# Designing a minibinder against spotted leaf protein

The target was spotted leaf protein from Medicago truncatula.

Target sequence: MEKILEVAKQTERNRTCMVKVGVTKTMIMVIKKKFKQGNTIGLEEALKITRLLWNEATINNRVKLLVGKNMDFMNLLTWILKIYIDNNNFEMVNEVMPVLKLTIDVVDSNLLRNLNIEFFITFSKQAIKSVLHVLIETCPFGWKPNEDHGSGRSNQTH

Starting binder: MSEKKKKFLEKFGIDNMTKEELKEFVDNNSPDELVEKLVERAKEKNGPKDAKEDLFIGIMDVLSE

A model of the two together, with the target as the first chain:
């Protein structure tokens, strides 16, 4: 996996060749296996390789056709993502989310785009209150954090 | 404050809210309504392109800290 990742990082030609010989299909199988085993290190490596190959597919139409539509992979990534969100494993959320987004972008059709948008919205709805609470707890807001220009008219703080 | 949290506030037009305004925004709206309203705010501020994807990415960025 580590050697495969280094080859995928090097050149567009390497990534295109890897897709042509079927590495994308192998990575899907590896992701499923590593997730079921609870092998987080192996899963992270597989997701990084897959991200590079899928990113190539968004740029190169020949690669896009070779990767093809894969609703089962979208469903797998969605399921993995839900589990990591539920377990507060945001390091792995950050590894899965870009691959899911790229998988949706590769399946560029109006019918599939509508379904993909619903998946995005569903996960956003699951997480949005947690995000906003983090922002409330950790961020200064607007002009009202009582800066030096504060006036006596801040009526919302009575 | 992290750069990702600051970008989220600015992108979705909630950097001008007070802390109390944001609390009421969260408390008075369902998750569905929050997503819809934040997407609309992003469209008004930054144009309609990619607003839903930007929300998704922004959520990931904040939760990863």
């Amino acid at each position: 996996m580590e050697k495969i990742l280094e080859v995928a990082k090097q050149t567009e030609r390497n990534r295109t060749c890897m897709v042509k010989v079927g590495v994308t299909k192998t990575m899907i199988m590896v992701i499923k296996k590593k997730f079921k085993q609870g092998n987080t290190i192996g899963l992270e490596e597989a997701l990084k390789i897959t991200r590079l190959l899928w990113n190539e597919a968004t740029i190169n139409n020949r690669v896009k056709l070779l990767v093809g539509k894969n609703m089962d992979f979208m469903n797998l990534l969605t399921w993995i993502l839900k589990i990591y969100i539920d377990n507060n494993n945001f390091e792995m959320v950050n590894e899965v989310m870009p691959v899911l987004k790229l998988t949706i972008d590769v399946v560029d059709s109006n019918l599939l785009r509508n379904l993909n948008i619903e998946f995005f919205i569903t996960f956003s709805k699951q997480a949005i209150k947690s995000v906003l609470h983090v922002l409330i707890e950790t961020c200064p807001f607007g002009w009202k954090p009582n800066e030096d220009h504060g006036s006596g008219r801040s009526n919302q703080t009575h | 404050m992290s750069e990702k949290k600051k970008k989220f506030l600015e992108k979705f037009g909630i950097d001008n809210m007070t802390k109390e305004e944001l609390k009421e925004f969260v408390d008075n709206n369902s998750p569905d309504e929050l997503v819809e309203k934040l997407v609309e705010r992003a469209k008004e501020k930054n144009g309609p392109k990619d607003a839903k994807e930007d929300l998704f990415i922004g959520i990931m960025d904040v939760l990863s800290e």

Nothing was tested at the bench, so every structure and every effect on binding is a computed prediction.

## The first loop and the edges of helices 2 and 4

In round 1, the interaction made by the E20D+L55I variant was predicted to keep the strength of its parent, the starting binder. Neither acid at position 20, in helix 2, made lasting contact with the target. In helix 4, L55 had grazed target I128, and isoleucine brushed both I128 and S124. These conservative replacements lay at the margin of the interface, and neither was kept.

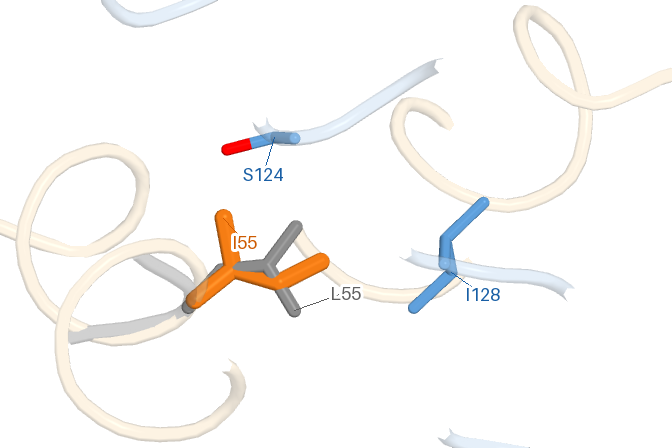
L55I near target S124 and I128, with the old binder laid onto the new pose, the old side chain in gray, the new one in orange and target residues in blue. Each close-up shows one of several predicted models, with close polar atoms joined by dashes; some don't hold up in repeat predictions, and the text doesn't count them.

In round 2, modelled engagement of the target by I14V+L22V persisted essentially unchanged. The binder's loop residue 14 traded a glancing contact with target L132 for packing against F141. In helix 2, V22 retained the leucine's contact with target I136 and also met F141. The smaller side chains still found hydrophobic partners, but the parent stayed.

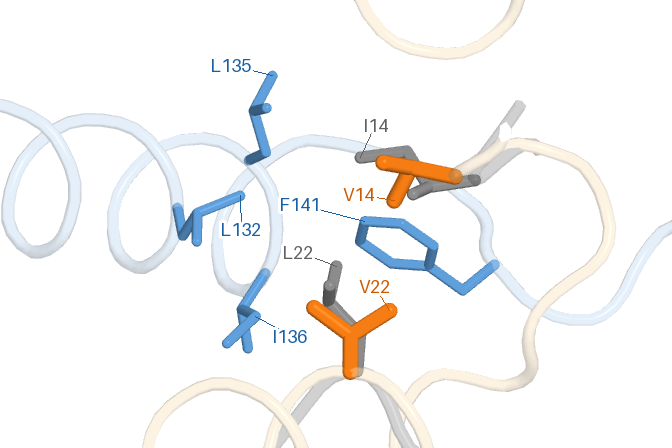
I14V and L22V beside target L132, L135, I136 and F141.

Round 3 tried I14L+I59L, which showed no real change in predicted affinity compared with the parent. Residue 14 still only skimmed target L132, and L59 in helix 4 lay against target S124, I128 and V131 just as the isoleucine had. Elsewhere, binder M60 reached target F123, while binder F8 left V131. Either isomer seemed to suit this largely nonpolar surface, and the pair was set aside.

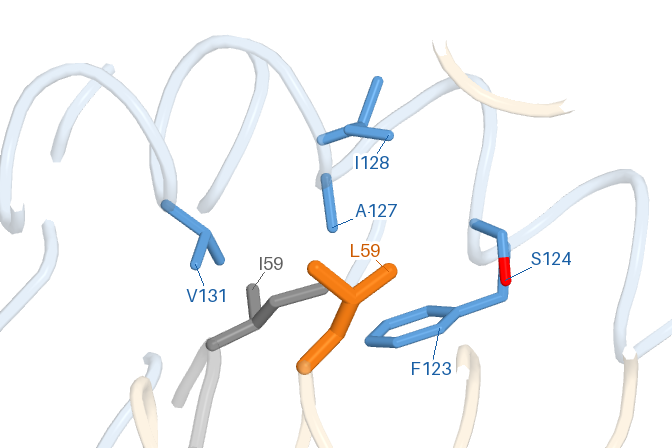
I59L among target F123, S124, A127, I128 and V131.

When V26A was made in round 4, the binder's computed affinity was preserved. Shortening this helix 2 side chain gave up target K129 but retained L132, which binder F25 now also touched, perhaps in compensation. The parent kept its valine.

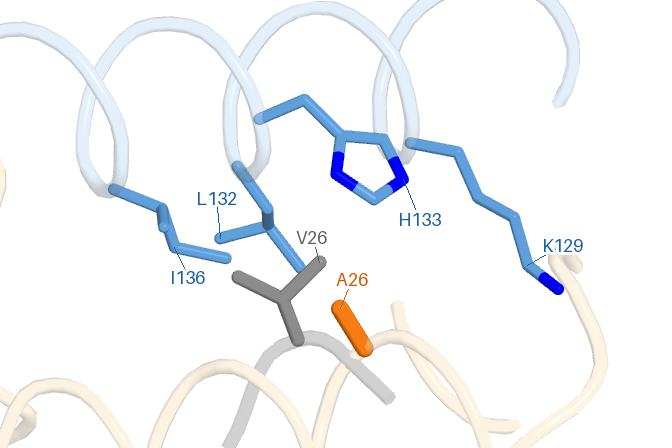
V26A facing target K129, L132, H133 and I136.

## Helix 4 and the patch around target I136

In round 5, the interaction made by T18S+E53I was predicted to gain strength over the parent. The binder's loop residue 18 merely exchanged a faint contact with target K144 for one with W143. In helix 4, E53 had hardly reached target F120, whereas I53 rested against I117. Along the same helix, F56 gained target L81, and M60 and L63 gained F123. Removing a charge beside a hydrophobic surface plausibly helped the helix settle, although neither replacement was tested alone. The variant became the parent.

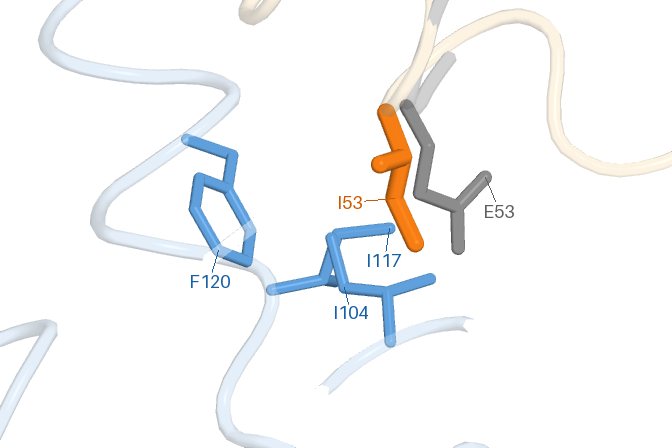
E53I near target I104, I117 and F120, with the old binder laid onto the new pose.

In round 6, predicted engagement by the F56Y variant waned. Binder F56 had nestled among target L81, M97, F119, F120 and F123, but tyrosine kept only F120 and F123, and binder L63 also lost F123. The added hydroxyl was probably a poor match for such a nonpolar pocket, where it formed no hydrogen bond to the target. Phenylalanine was retained.

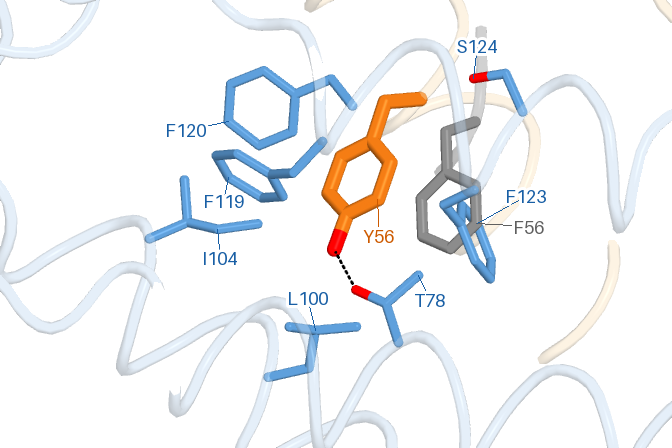
F56Y with target L100, I104, F119, F120 and F123.

Compared with the parent, the binder carrying L22I in round 7 showed a loss of predicted affinity. This helix 2 residue kept target I136 and added W143, while the distant binder L63 lost target F123. The contacts did not clearly explain the decline, and branching near the backbone was a doubtful cause, since valine had been tolerated alongside I14V. L22 stayed.

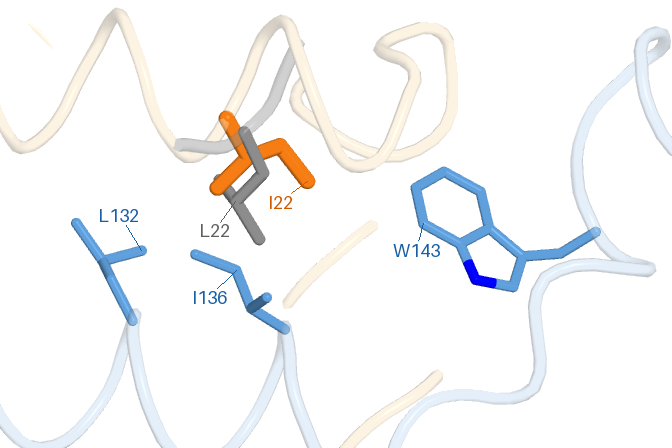
L22I beside target L132, I136 and W143.

With K49E+D61E in round 8, modelled affinity slipped. Both positions lay in helix 4, and residue 49 had no stable target contact with either charge. D61 had formed a salt bridge with target K101, whereas the longer glutamate only leaned against that lysine. Binder F56 shifted from target L81 and M97 toward L100 and I104, and L63 lost F123. The broken ion pair was a plausible cause, though the charge reversal at 49 could have contributed. Both replacements were dropped.

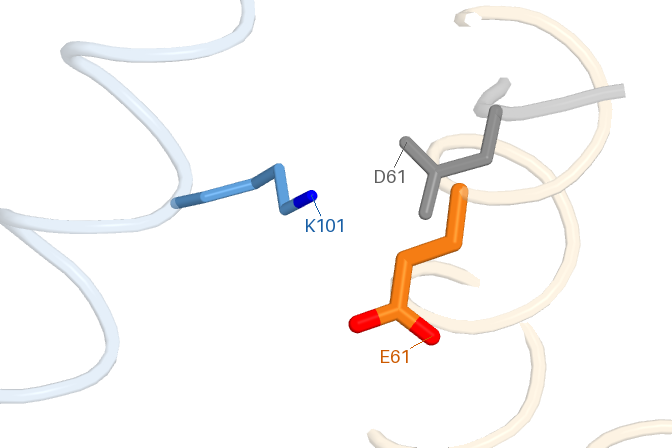
D61E next to target K101.

In round 9, the interaction made by M60Y was computed to be stronger than the parent's. In helix 4, methionine had touched target I85, M97 and F123. Tyrosine kept M97, reached V93 and formed a hydrogen bond with N94, apparently suiting a site with both nonpolar surface and a polar partner. Binder L55 also gained target S124. Binder L63 lost F123 here too, so that loss alone was a weak explanation for the earlier declines. M60Y was carried forward.

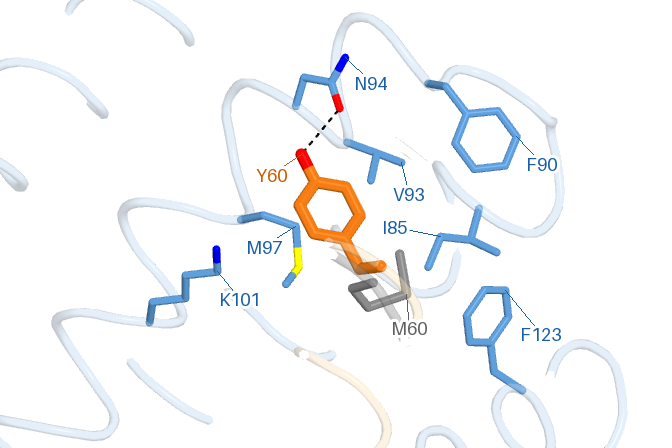
M60Y among target I85, V93, N94, M97 and F123.

## Helices 1, 2 and 4 and the first loop

In round 10, predicted engagement by L9N+D50M intensified. In helix 1, residue 9 moved its contact from target C139 to L135. In helix 4, D50 had only grazed target L112, while methionine packed against it, a more natural partner for leucine than a carboxylate. The neighboring binder K49 now lay along target R113 and hydrogen-bonded to its backbone.

Binder F25 also gained target L132, although binder N29 lost a backbone hydrogen bond to K129 and binder I59 lost F123. The fuller contact around residue 50 offered a likely explanation, but the two replacements were not separated. Both entered the parent.

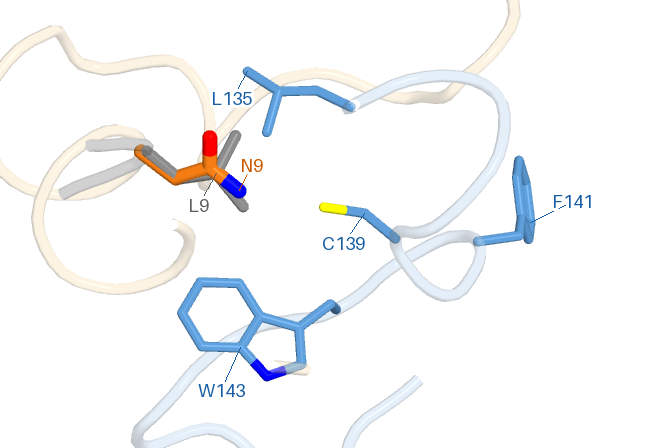
L9N near target L135, C139, F141 and W143.

Round 11 tested K5N+F56Y, which showed a large loss of predicted affinity relative to the parent. Residue 5 in helix 1 still touched target L135, as binder V62 now did too. Y56 retained target L81, M97, F120 and F123 but lost F119. This agreed with the earlier sign that the pocket disfavored a hydroxyl, yet the modest contact changes did not account for so steep a drop, and K5N may have shared responsibility. The variant was discarded.

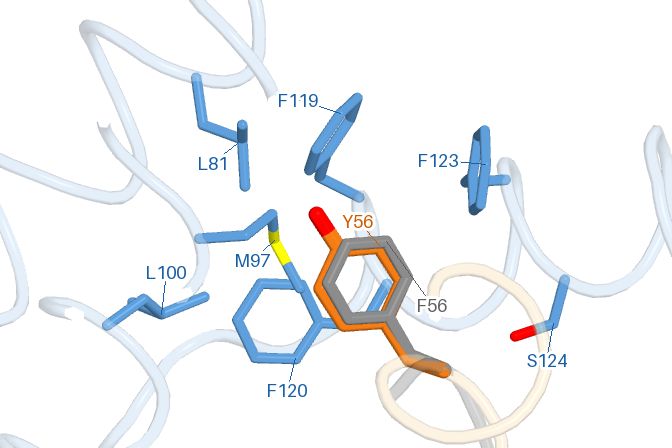
F56Y among target L81, M97, F119, F120 and F123.

When K19R was made in round 12, expected affinity held level. Arginine in helix 2 kept the lysine's contacts with target I136 and F141 and added a hydrogen bond to the I136 backbone, while binder I53 lost target I104. The new bond brought no net benefit, and K19 remained.

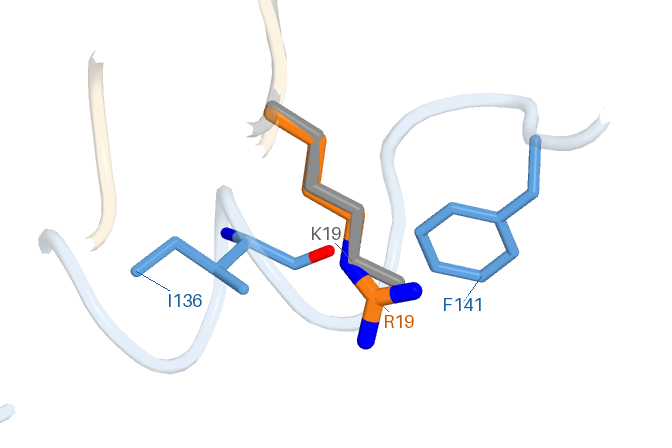
K19R beside target I136 and F141.

In round 13, the interaction made by K5E+K52Y was predicted to match the parent's in strength. E5 in helix 1 stayed against target L135 and added packing and a hydrogen bond with T138. Y52 in helix 4 covered target I117 and I121, as the lysine had. These sites seemed to need some hydrocarbon surface more than a positive charge. The pair was not adopted.

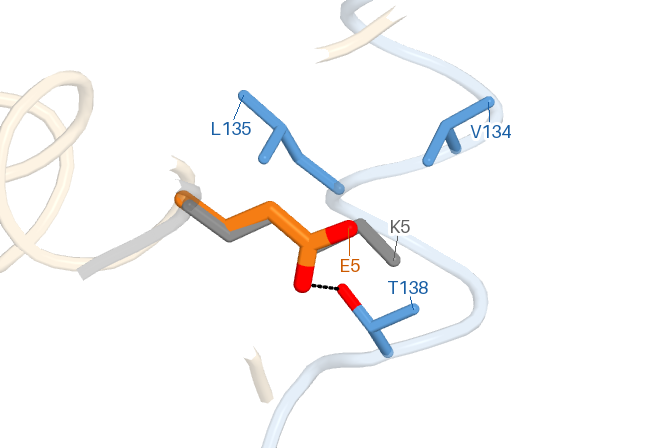
K5E near target V134, L135 and T138.

In round 14, modelled engagement by N9D+S18D remained about the same. Binder residue 9 loosened to a light touch on target L135, and loop residue 18 gave up its faint contact with F141. Elsewhere, binder K5 gained target T138, N29 recovered its bond to K129, and I53 lost I104. Both acids probably sat far enough toward solvent to be tolerated. The parent was unchanged.

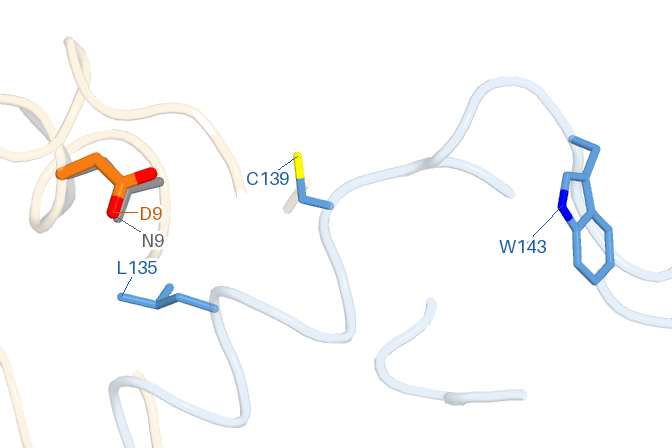
N9D near target L135, C139 and W143.

## The surface around target M97

Compared with the parent, the binder carrying N9L+D61Y in round 15 showed lower predicted affinity. Restoring leucine in helix 1 moved residue 9 from target L135 back to C139. In helix 4, Y61 lay against target M97, giving up the salt bridge to K101. Binder F25 lost target L132, despite new hydrogen bonds from binder N29 to K129 and from binder K49 to the L112 backbone. As in round 8, losing the ion pair accompanied a decline, but a second replacement again clouded the cause. Neither was kept.

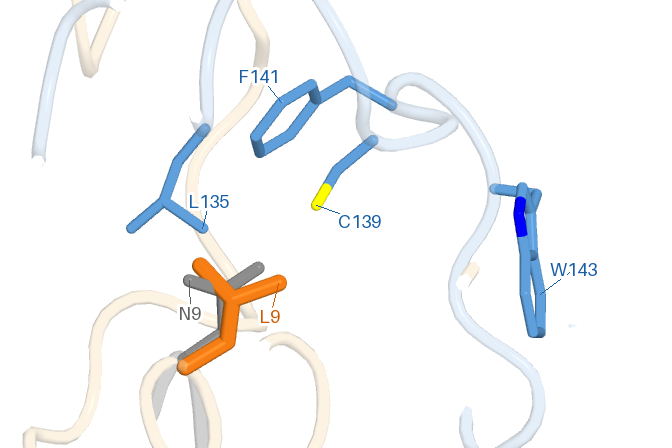
N9L near target L135, C139, F141 and W143.

With Y60F in round 16, computed affinity slipped. The ring in helix 4 still rested against target V93 and M97, but it could no longer hydrogen-bond to N94. Because only the hydroxyl was removed, this pointed to that bond as part of tyrosine's advantage. Y60 was retained.

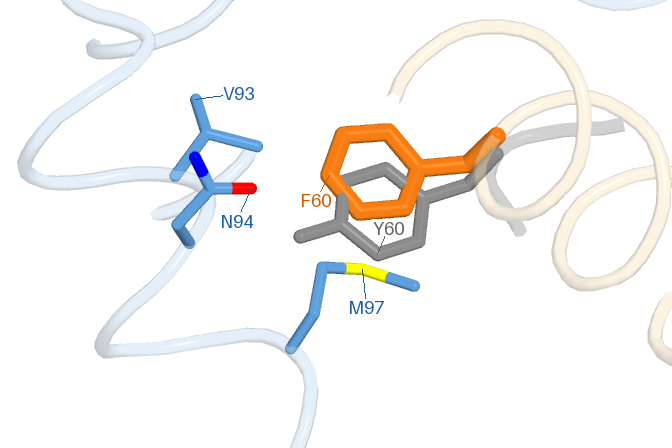
Y60F beside target V93, N94 and M97.

## What the target wants from a binder

The best design was the round 10 variant, carrying L9N+T18S+D50M+E53I+M60Y. It was predicted to bind far better than the starting binder, with a confidently modelled interface.

Final binder: MSEKKKKFNEKFGIDNMSKEELKEFVDNNSPDELVEKLVERAKEKNGPKMAKIDLFIGIYDVLSE

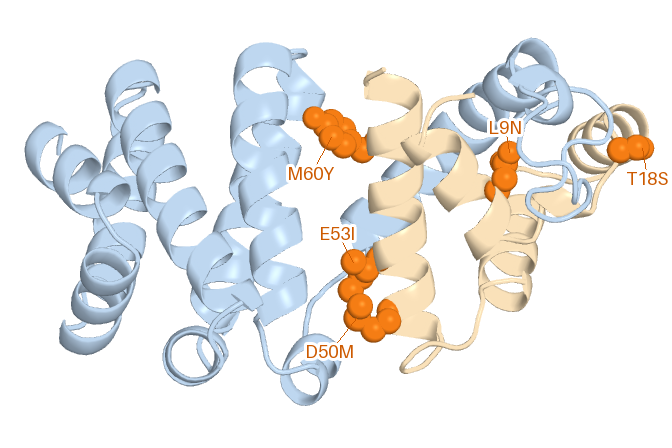
The whole final complex, with the target in pale blue, the binder in pale orange and the side chains that differ from the start as orange spheres.

The predictions favored a largely hydrophobic face on binder helix 4. Its center was F56, in the pocket formed by target L81, M97, F119, F120 and F123. M50 against target L112 and I53 against I104, I117 and F120 extended that face, though each arrived with another replacement. Polar groups were favored where the target offered a partner: the Y60 hydroxyl at target N94 and, less certainly, the short D61 acid at target K101.

The rest of the modelled interface followed the target from K125 to I136. Binder F8, L22, F25, L34, V35, L38, I59, V62 and L63 supplied nonpolar side chains to this stretch, and binder D32 paired with target K125. Most of these went untested, while binder positions 5, 14, 18, 19, 20, 26, 52, 55 and 59 each tolerated at least one alternative.

The predictions argued against tyrosine at binder position 56, phenylalanine at 60 and isoleucine at 22, and probably against breaking the D61 salt bridge. Added hydrogen bonds from positions 5 and 19 brought no predicted gain, and the same hydroxyl that was favored at position 60 was disfavored in the nonpolar pocket at 56.